# Side-chain requirements for a nanobody against ribosomal protein S24e

The starting design is a 118-residue nanobody that sits, mainly through CDR2, against a helix and neighbouring strand and loop residues of the 30S ribosomal protein S24e from a Euryarchaeota archaeon. All structures and binding effects here are computed rather than measured, and may be mistaken.

Target sequence: MQVIERKDNPLLDRVEIRFVWDHPNSSTPKLEEMVSAATKIEPGANSELVFVKDVSTRYGMPRTTGLALIYASEEAASIEPSYIVGRHNKFRGEDGASDEPAKPEEESQSTDEQEEGGDE

Starting design: QVQLVQSGGGLVQAGGSLRLSCAASVRLDSLSDMGWYRQAPGKQRELVADIFSSGLEIYADSGKGRFTISRDNAKNTVYLQMNRLKPEDTAVYYCHAEYYGYGGEEAWGQGTQVTVSS

Folding the sequences together gives this model.
Amino acid sequence: MQVIERKDNPLLDRVEIRFVWDHPNSSTPKLEEMVSAATKIEPGANSELVFVKDVSTRYGMPRTTGLALIYASEEAASIEPSYIVGRHNKFRGEDGASDEPAKPEEESQSTDEQEEGGDE
Amino acid sequence: QVQLVQSGGGLVQAGGSLRLSCAASVRLDSLSDMGWYRQAPGKQRELVADIFSSGLEIYADSGKGRFTISRDNAKNTVYLQMNRLKPEDTAVYYCHAEYYGYGGEEAWGQGTQVTVSS
């Protein structure tokens, strides 16, 4: 995973990371892996407060792009739409403690709704 | 409990190379990921590189194109090859690992000093 752009957004209390991930010898990254990677890239990030969206992988190309939003608090993260929160809760245990996503999220290419709704 | 034993490091001239090693006390396939962070004086600890059990790799921008992470599952060991070292790479380097499926339990190595002289 490489960071293309990092923006600190103090009005929304979040960091916004645009990333690319080249995976020529691996399968497409899962949402959980993208959240983990963004958490490791940003010092002090809490993985429970990281949301990945705008994920795009072209068919037959070993490259995935996305947007990671890293919130400073649960209060700041409350602006995330419920469907985004729900998508991330699948690997955070709220939907029955799955250790792996039961199925790949189709969100990998079509859930690219940029939330401009301000935070920090 | 995962124990991480680091080896490598030391003093090197700019443009030189070092290879860091980190041996885990468990099989690598029982971990979510393993890798390195570094901390320079007066700075926050930052990611250098990480490798997932799936084989996916992460590199921080500071070492991209110069650093390569790899693993040897038979030896439960992860390696960081650092080439074309710069004085800015001077830091304490820490090996790090996370358990998969255990609520984010993690382990850290003891740290090793890397010093790059100009």

Numbering is sequential along each chain and follows no antibody scheme. In CDR2, Phe52, Leu56 and Ile58 cover a largely nonpolar target surface that includes Trp21, Pro29, Ala37 and Ile41. Binder Ser54 hydrogen-bonds to target Glu33, and the backbone of binder Glu57 to target Met1 and Trp21. Target Lys40 forms salt bridges with binder Asp33 (CDR1) and Glu98 (CDR3), and rests against binder Leu47 and Asp50.

## 1. Asp33Leu + Phe52Trp + Gly55Arg

Binder Asp33 pairs with target Lys40, binder Phe52 lies against target Trp21, Glu33, Ser36 and Ala37, and binder Gly55 has no stable contact. Following these mutations, the nanobody is predicted to bind far less tightly. No reliable pose emerges, so a lost salt bridge and crowding by tryptophan are only possible explanations.

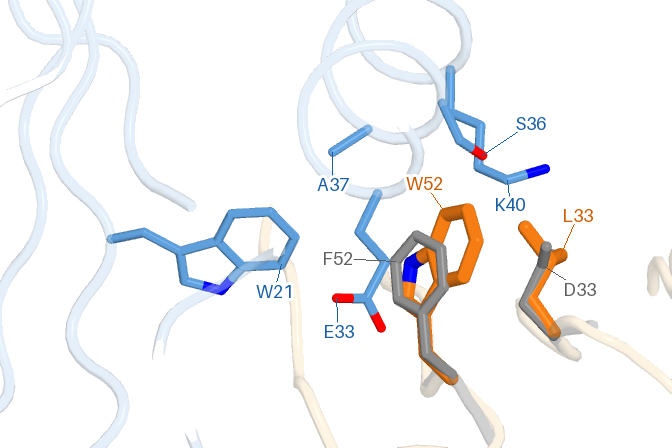
Phe52Trp and Asp33Leu overlaid on the earlier pose, with old side chains gray, new ones orange and target residues, including Trp21 and Lys40, blue. Only one of the repeated predictions is pictured each time, with dashes for its possible hydrogen bonds; only those that persist from model to model count as bonds in the text.

## 2. Phe52Tyr + Ser54Ala + Tyr100Asn

Phe52 meets the target helix, Ser54 bonds to target Glu33, and Tyr100 in CDR3 grazes target Glu32. The predicted effect is affinity-reducing. Tyr52 gains hydrogen bonds to target Ser36 and the Ala37 backbone, but the pose shifts and target Glu33 loses both the serine bond and its contact with binder Leu56. These losses may outweigh the gain.

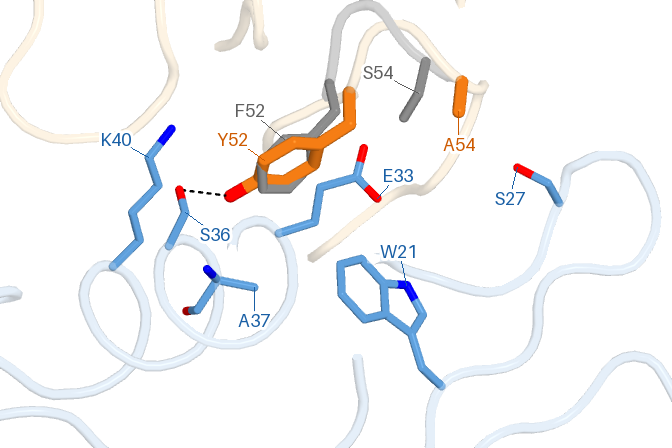
Phe52Tyr and Ser54Ala beside target Trp21, Glu33, Ser36 and Ala37.

## 3. Phe52Leu + Leu56Phe + Tyr100Met

Phe52 and Leu56 share target Trp21 and Glu33, while binder Tyr100 is peripheral. In essence, the mutations push predicted binding sharply downward. The variant cannot be placed with confidence; perhaps exchanging the aromatic and aliphatic shapes spoils the fit around target Trp21.

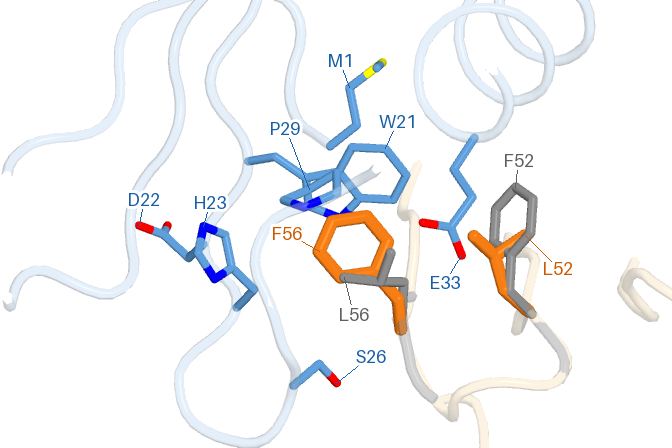
Leu56Phe and Phe52Leu overlaid on the earlier pose, near target Trp21, Pro29 and Glu33.

## 4. Phe52Val + Leu56Phe + Ile58His

The original residues form the hydrophobic face of CDR2, spanning target Trp21, Pro29, Ala37 and Ile41. The model suggests that replacing them leaves affinity much lower than before. It offers no dependable pose, though disruption of that face is a plausible cause.

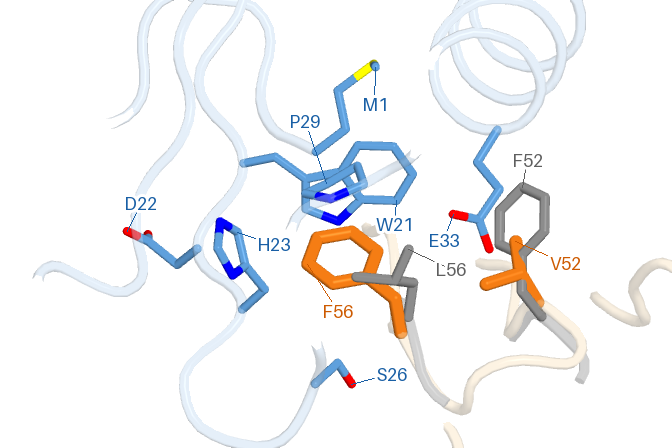
Leu56Phe and Phe52Val overlaid on the earlier pose, near target Trp21, His23 and Pro29.

## 5. Ser54Tyr + Leu56Tyr + Glu57Tyr

Ser54 and Leu56 both contact target Glu33, and binder Glu57 pairs backbone to backbone with target Met1. With these mutations, binding is expected to be far weaker. The pose is uncertain, and the bulky rings may not fit this closely apposed segment.

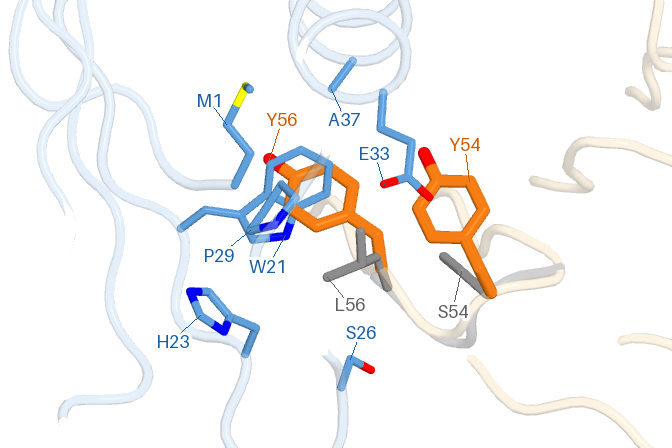
Leu56Tyr and Ser54Tyr overlaid on the earlier pose, near target Trp21, Ser26 and Glu33.

## 6. Ser32Arg + Gly101Arg + Tyr102Trp

Ser32 in CDR1 and Gly101 and Tyr102 in CDR3 make no persistent target contact. The combination is predicted to be affinity-enhancing and becomes the incumbent. Trp102 settles against target Glu32, Val35, Ser47, Glu48, Phe91 and Arg92, hydrogen-bonding to that Glu48. Binder Arg32 bonds to target Ser36 despite the like charge of target Lys40 nearby, while binder Arg101 only brushes the target. The broad indole ring probably helps by engaging a new patch, although its contribution is not isolated.

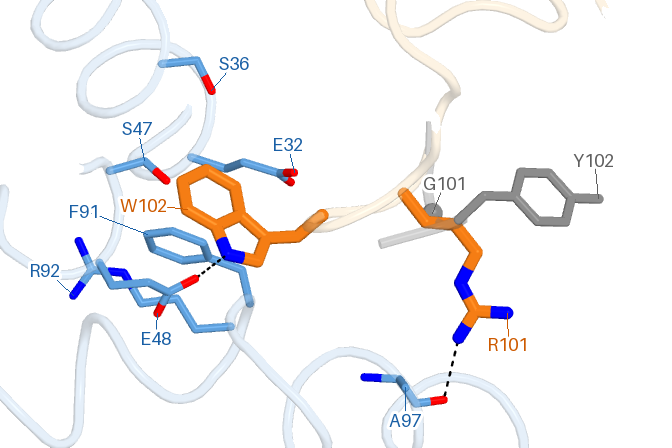
Tyr102Trp and Gly101Arg near target Glu48, Phe91 and Arg92, with the old binder overlaid on the new pose.

## 7. Asp50Asn + Phe52Leu

In CDR2, Asp50 touches target Lys40, and binder Phe52 covers target Trp21, Glu33 and Ser36. Overall, the pair pushes computed binding downward. Asn50 keeps its contact, but the pose shifts: binder Leu52 does not reach target Ser36, binder Arg32 loses its bond there, and binder Trp102 leaves target Glu32. A new backbone bond from binder Tyr59 to target Met1 apparently fails to offset the looser hold on the helix.

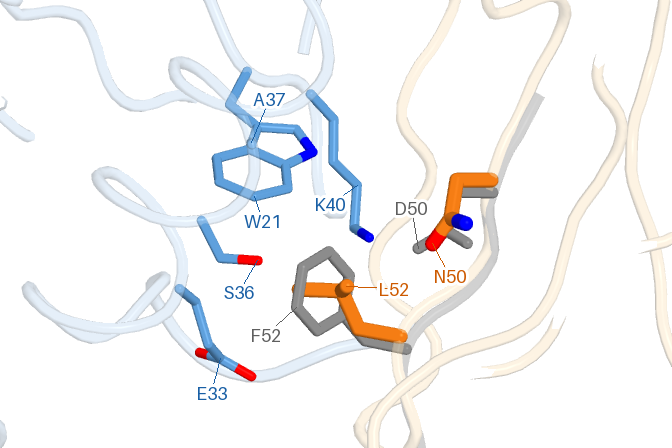
Phe52Leu and Asp50Asn beside target Trp21, Ser36 and Lys40.

## 8. Phe52Tyr + Ile58Leu + Glu105Pro

Phe52 lies against target Trp21 and the helix, binder Ile58 meets target Trp21, Ala37 and Ile41, and Glu105 in CDR3 has no lasting contact. The model places affinity higher than before, and all three mutations are carried forward.

Tyr52 preserves the ring contacts and adds hydrogen bonds to target Ser36 and the Ala37 backbone. Binder Leu58 fits against target Met1, Ala37, Lys40 and Ile41, while binder Pro105 stays off the interface. The added hydroxyl plausibly helps, in which case its benefit in trial 2 is masked by the accompanying mutations.

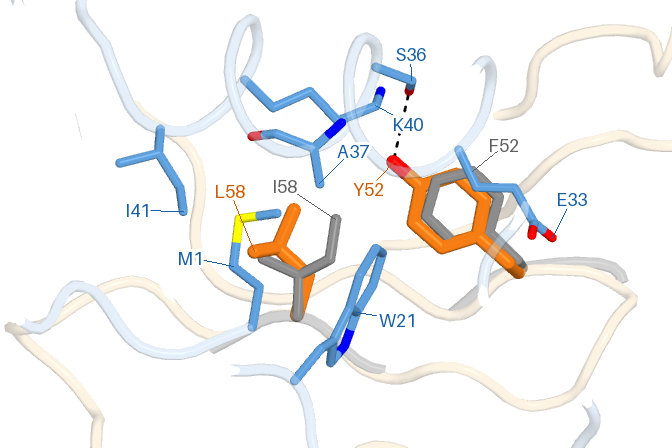
Phe52Tyr and Ile58Leu beside target Met1, Ser36, Ala37 and Ile41.

## 9. Tyr99Gly + Tyr100Leu

In the incumbent's CDR3, Tyr99 has no stable target partner and Tyr100 hydrogen-bonds to target Lys30. Following these mutations, the nanobody is predicted to bind more tightly, and it becomes the incumbent. Gly99 makes no steady contact and Leu100 merely skims target Glu32, which explains little. Binder Trp102 now also reaches target Ser36, so the loop may seat it better.

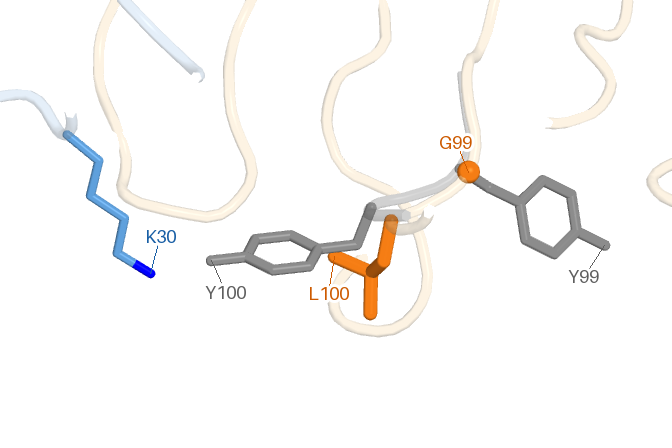
Tyr100Leu and Tyr99Gly with target Lys30.

## 10. Asp33Thr + Leu58Phe + Trp102Tyr

Asp33 and Leu58 both engage target Lys40, while binder Trp102 occupies the patch around target Phe91. The computed effect is strongly affinity-reducing. Thr33 loses the salt bridge, Phe58 leaves target Ala37 and Lys40, and binder Tyr102 retains only target Ser47. Binder Arg32 also releases the helix. A new bridge from binder Asp50 to target Lys40 seems insufficient compensation.

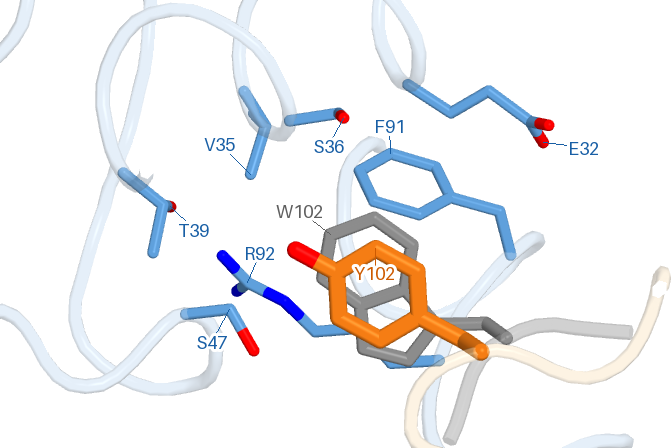
Trp102Tyr among target Val35, Ser47, Phe91 and Arg92.

## 11. Asp33Glu + Glu57Pro + Trp102Tyr

Binder Asp33, Glu57 and Trp102 make polar contacts with target Lys40, Met1 and Glu48, respectively. In short, the mutations drive predicted binding steeply downward. Binder Glu33 keeps the salt bridge, but Pro57, lacking an amide hydrogen, loses the backbone bond to target Met1. Binder Tyr102 touches only target Phe91 and Arg92, and binder Arg32 loses its hold on target Glu32 and Ser36. Any of these losses could contribute.

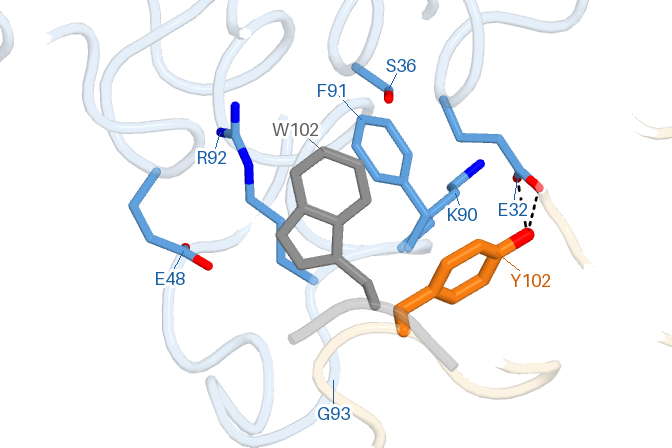
Trp102Tyr among target Glu32, Glu48, Phe91 and Arg92.

## 12. Ser54Tyr + Gly55Thr + Glu98Tyr

Ser54 bonds to target Glu33, whereas binder Gly55 and Glu98 now only graze target Ser26 and Lys40, respectively. The model suggests that affinity ends up much lower. The new side chains hardly touch the target, the pose moves, and binder Arg32 loses its salt bridge to target Glu32. Removing the serine's hydrogen bond may help unseat the loop.

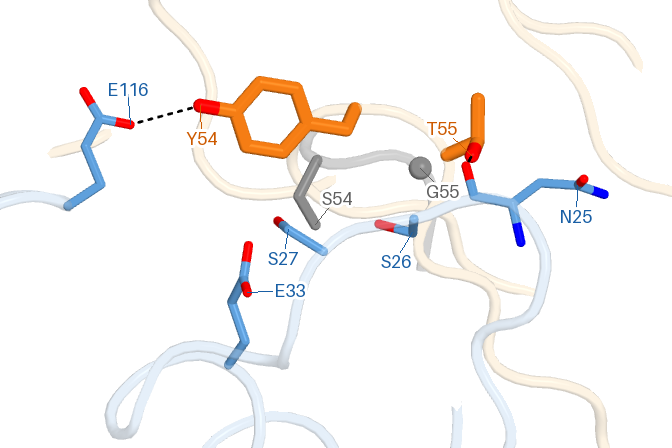
Ser54Tyr and Gly55Thr near target Asn25, Ser26 and Glu33.

## 13. Asp50His + Tyr52Trp + Leu58Asn

Asp50 and Leu58 contact target Lys40, and binder Tyr52 bonds to the helix. After these mutations, far weaker binding is predicted. His50 keeps its contact, but Trp52 makes none of the tyrosine's hydrogen bonds. Asn58 bonds to the backbone of target Met1 and leaves the helix, while binder Glu57 loses its own bond to that methionine. Ring contact alone seems insufficient to offset these losses.

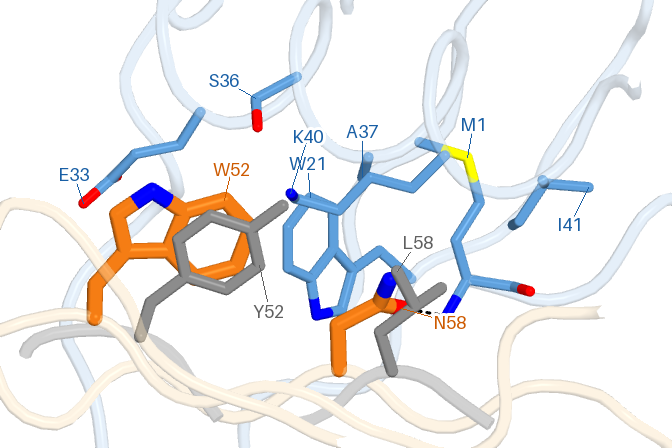
Tyr52Trp and Leu58Asn beside target Met1, Trp21, Ser36 and Ile41.

## 14. Ser54Gly + Leu58Glu

Ser54 bonds to target Glu33, and binder Leu58 covers target Met1, Ala37, Lys40 and Ile41. The pair is predicted to be strongly affinity-reducing. No trustworthy pose results, but removing a hydroxyl and placing a charge on a mostly nonpolar surface are both likely costs.

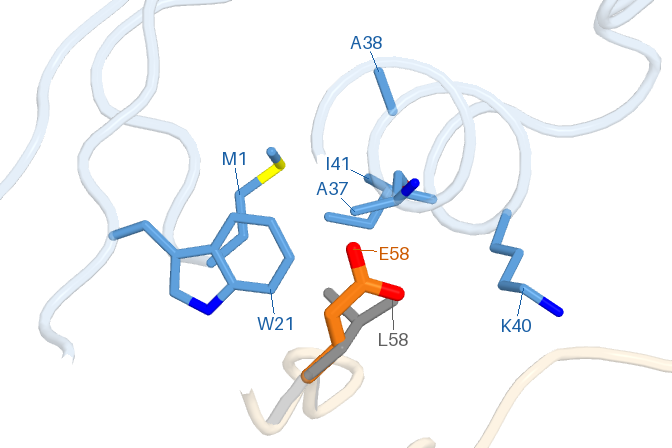
Leu58Glu overlaid on the earlier pose, near target Ala37, Lys40 and Ile41.

## 15. Asp33Asn + Leu58Thr

Asp33 offers target Lys40 a countercharge, and binder Leu58 offers it nonpolar contact. Put simply, the mutations send modelled binding far downward. The complex is not confidently defined; the neutral amide and the smaller, more polar threonine may each weaken this region.

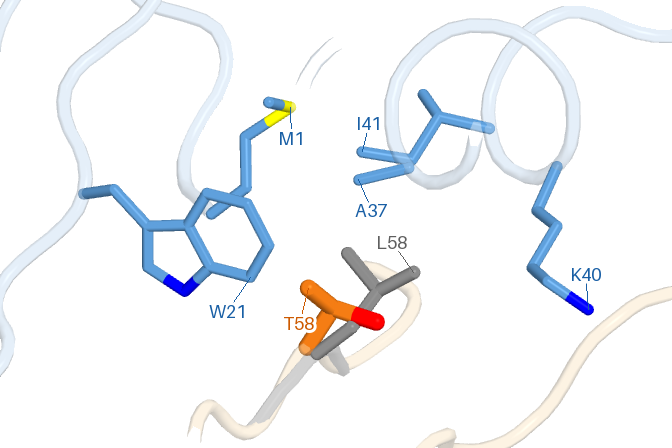
Leu58Thr overlaid on the earlier pose, near target Met1, Lys40 and Ile41.

## 16. Asp50Leu + Leu58Val + Trp102Tyr

Asp50 and Leu58 adjoin target Lys40, and binder Trp102 spans the patch from target Val35 to Phe91. The model indicates lower affinity than the incumbent's. Leu50 still touches the lysine, but Val58 loses it and target Ala37. Binder Tyr102 keeps target Ser47, Phe91 and Arg92 without bonding to target Glu48. Retaining binder Asp33 and the contacts of Arg32 may explain why the decline is smaller than in trial 10.

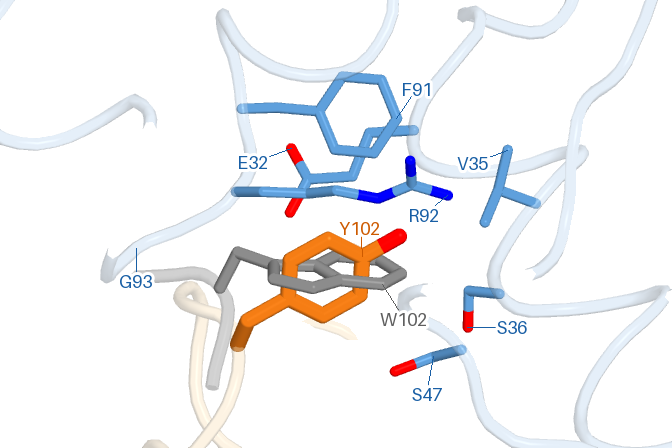
Trp102Tyr among target Val35, Ser36, Ser47 and Phe91.

## 17. Leu56His + Trp102Tyr

Leu56 lies against target Trp21, His23, Ser26, Pro29 and Glu33, and binder Trp102 bonds to target Glu48. With both replaced, the nanobody is expected to bind much less tightly. His56 gains a bond to the backbone of target Ser27 but gives up target Ser26 and Glu33. Binder Tyr102 again covers less of its patch and misses target Glu48. Reduced packing at either site could be responsible.

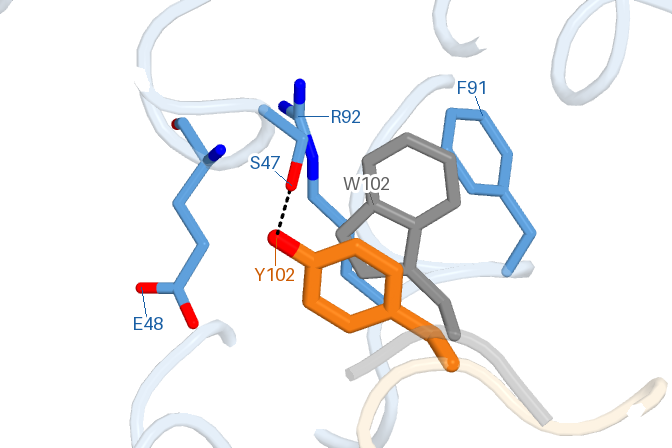
Trp102Tyr near target Ser47, Glu48, Phe91 and Arg92, with the old binder overlaid on the new pose.

## 18. Tyr52Ser + Leu56Phe + Tyr59Pro

Tyr52 and Leu56 both rest on target Trp21, while binder Tyr59 brushes target Met1. The modelled effect is strongly affinity-reducing, with no reliable pose. Serine removes a central ring, and proline may distort the backbone beside binder Leu58.

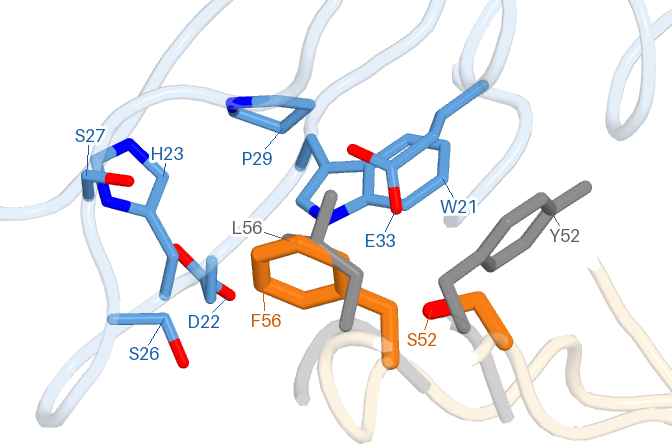
Leu56Phe and Tyr52Ser near target Trp21, His23, Pro29 and Glu33.

## 19. Arg32Phe + Ser54Tyr + Leu56Arg

Arg32 forms a salt bridge with target Glu32 and bonds to target Ser36, while binder Ser54 and Leu56 contact target Glu33. Taken together, the mutations push predicted binding sharply downward. The placement is uncertain, but lost polar bonds and a charge beside target Trp21 are plausible causes.

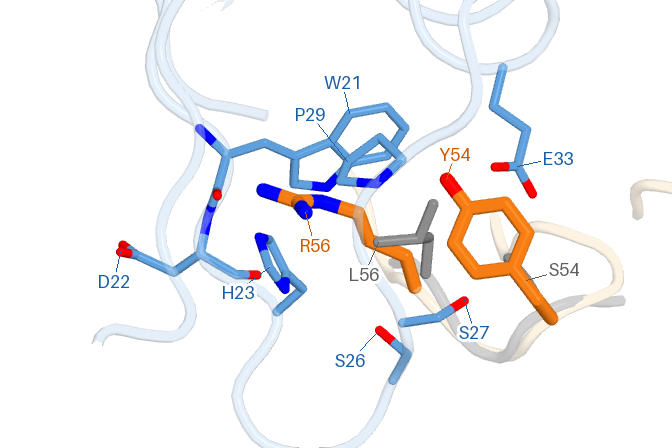
Leu56Arg and Ser54Tyr overlaid on the earlier pose, near target Trp21, Pro29 and Glu33.

## The final design and what the target favors

The best design is the incumbent from trial 9, carrying Ser32Arg + Phe52Tyr + Ile58Leu + Tyr99Gly + Tyr100Leu + Gly101Arg + Tyr102Trp + Glu105Pro. It is predicted to bind far better than the starting design, and its interface is modelled with confidence.

Final design: QVQLVQSGGGLVQAGGSLRLSCAASVRLDSLRDMGWYRQAPGKQRELVADIYSSGLELYADSGKGRFTISRDNAKNTVYLQMNRLKPEDTAVYYCHAEGLRWGGPEAWGQGTQVTVSS

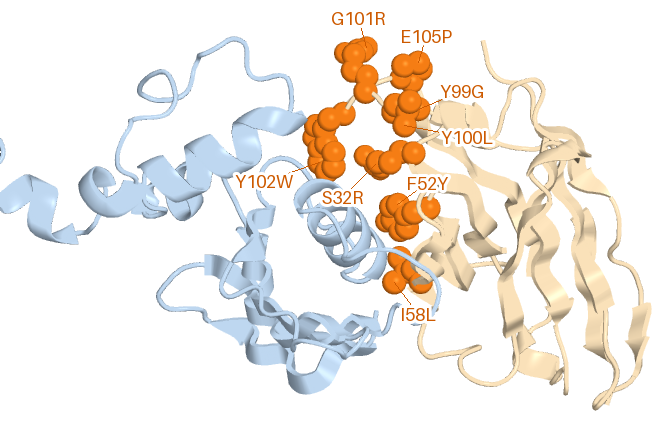
The final complex, with the target pale blue, the binder pale orange and side chains that differ from the start as orange spheres.

Because every trial combines mutations, preferences at single positions remain inferences. In CDR2, the predictions favor Tyr52, whose ring meets target Trp21 and whose hydroxyl can bond to the helix, together with leucines at 56 and 58 on the adjacent nonpolar surface. They also favor a small hydrogen-bonding serine at 54 for target Glu33, and a backbone at 57 that can pair with target Met1. In CDR1, Arg32 and Asp33 complement the charges of target Glu32 and Lys40. In CDR3, Trp102 covers the patch around target Val35, Phe91 and Arg92 while bonding to target Glu48.

The predictions disfavor combinations that remove the acid at binder position 33, replace Ser54 or Leu56, put proline at 57, or place polar or aromatic residues at 58. The same holds for aliphatic residues, serine or tryptophan at 52, and for a return to tyrosine at 102.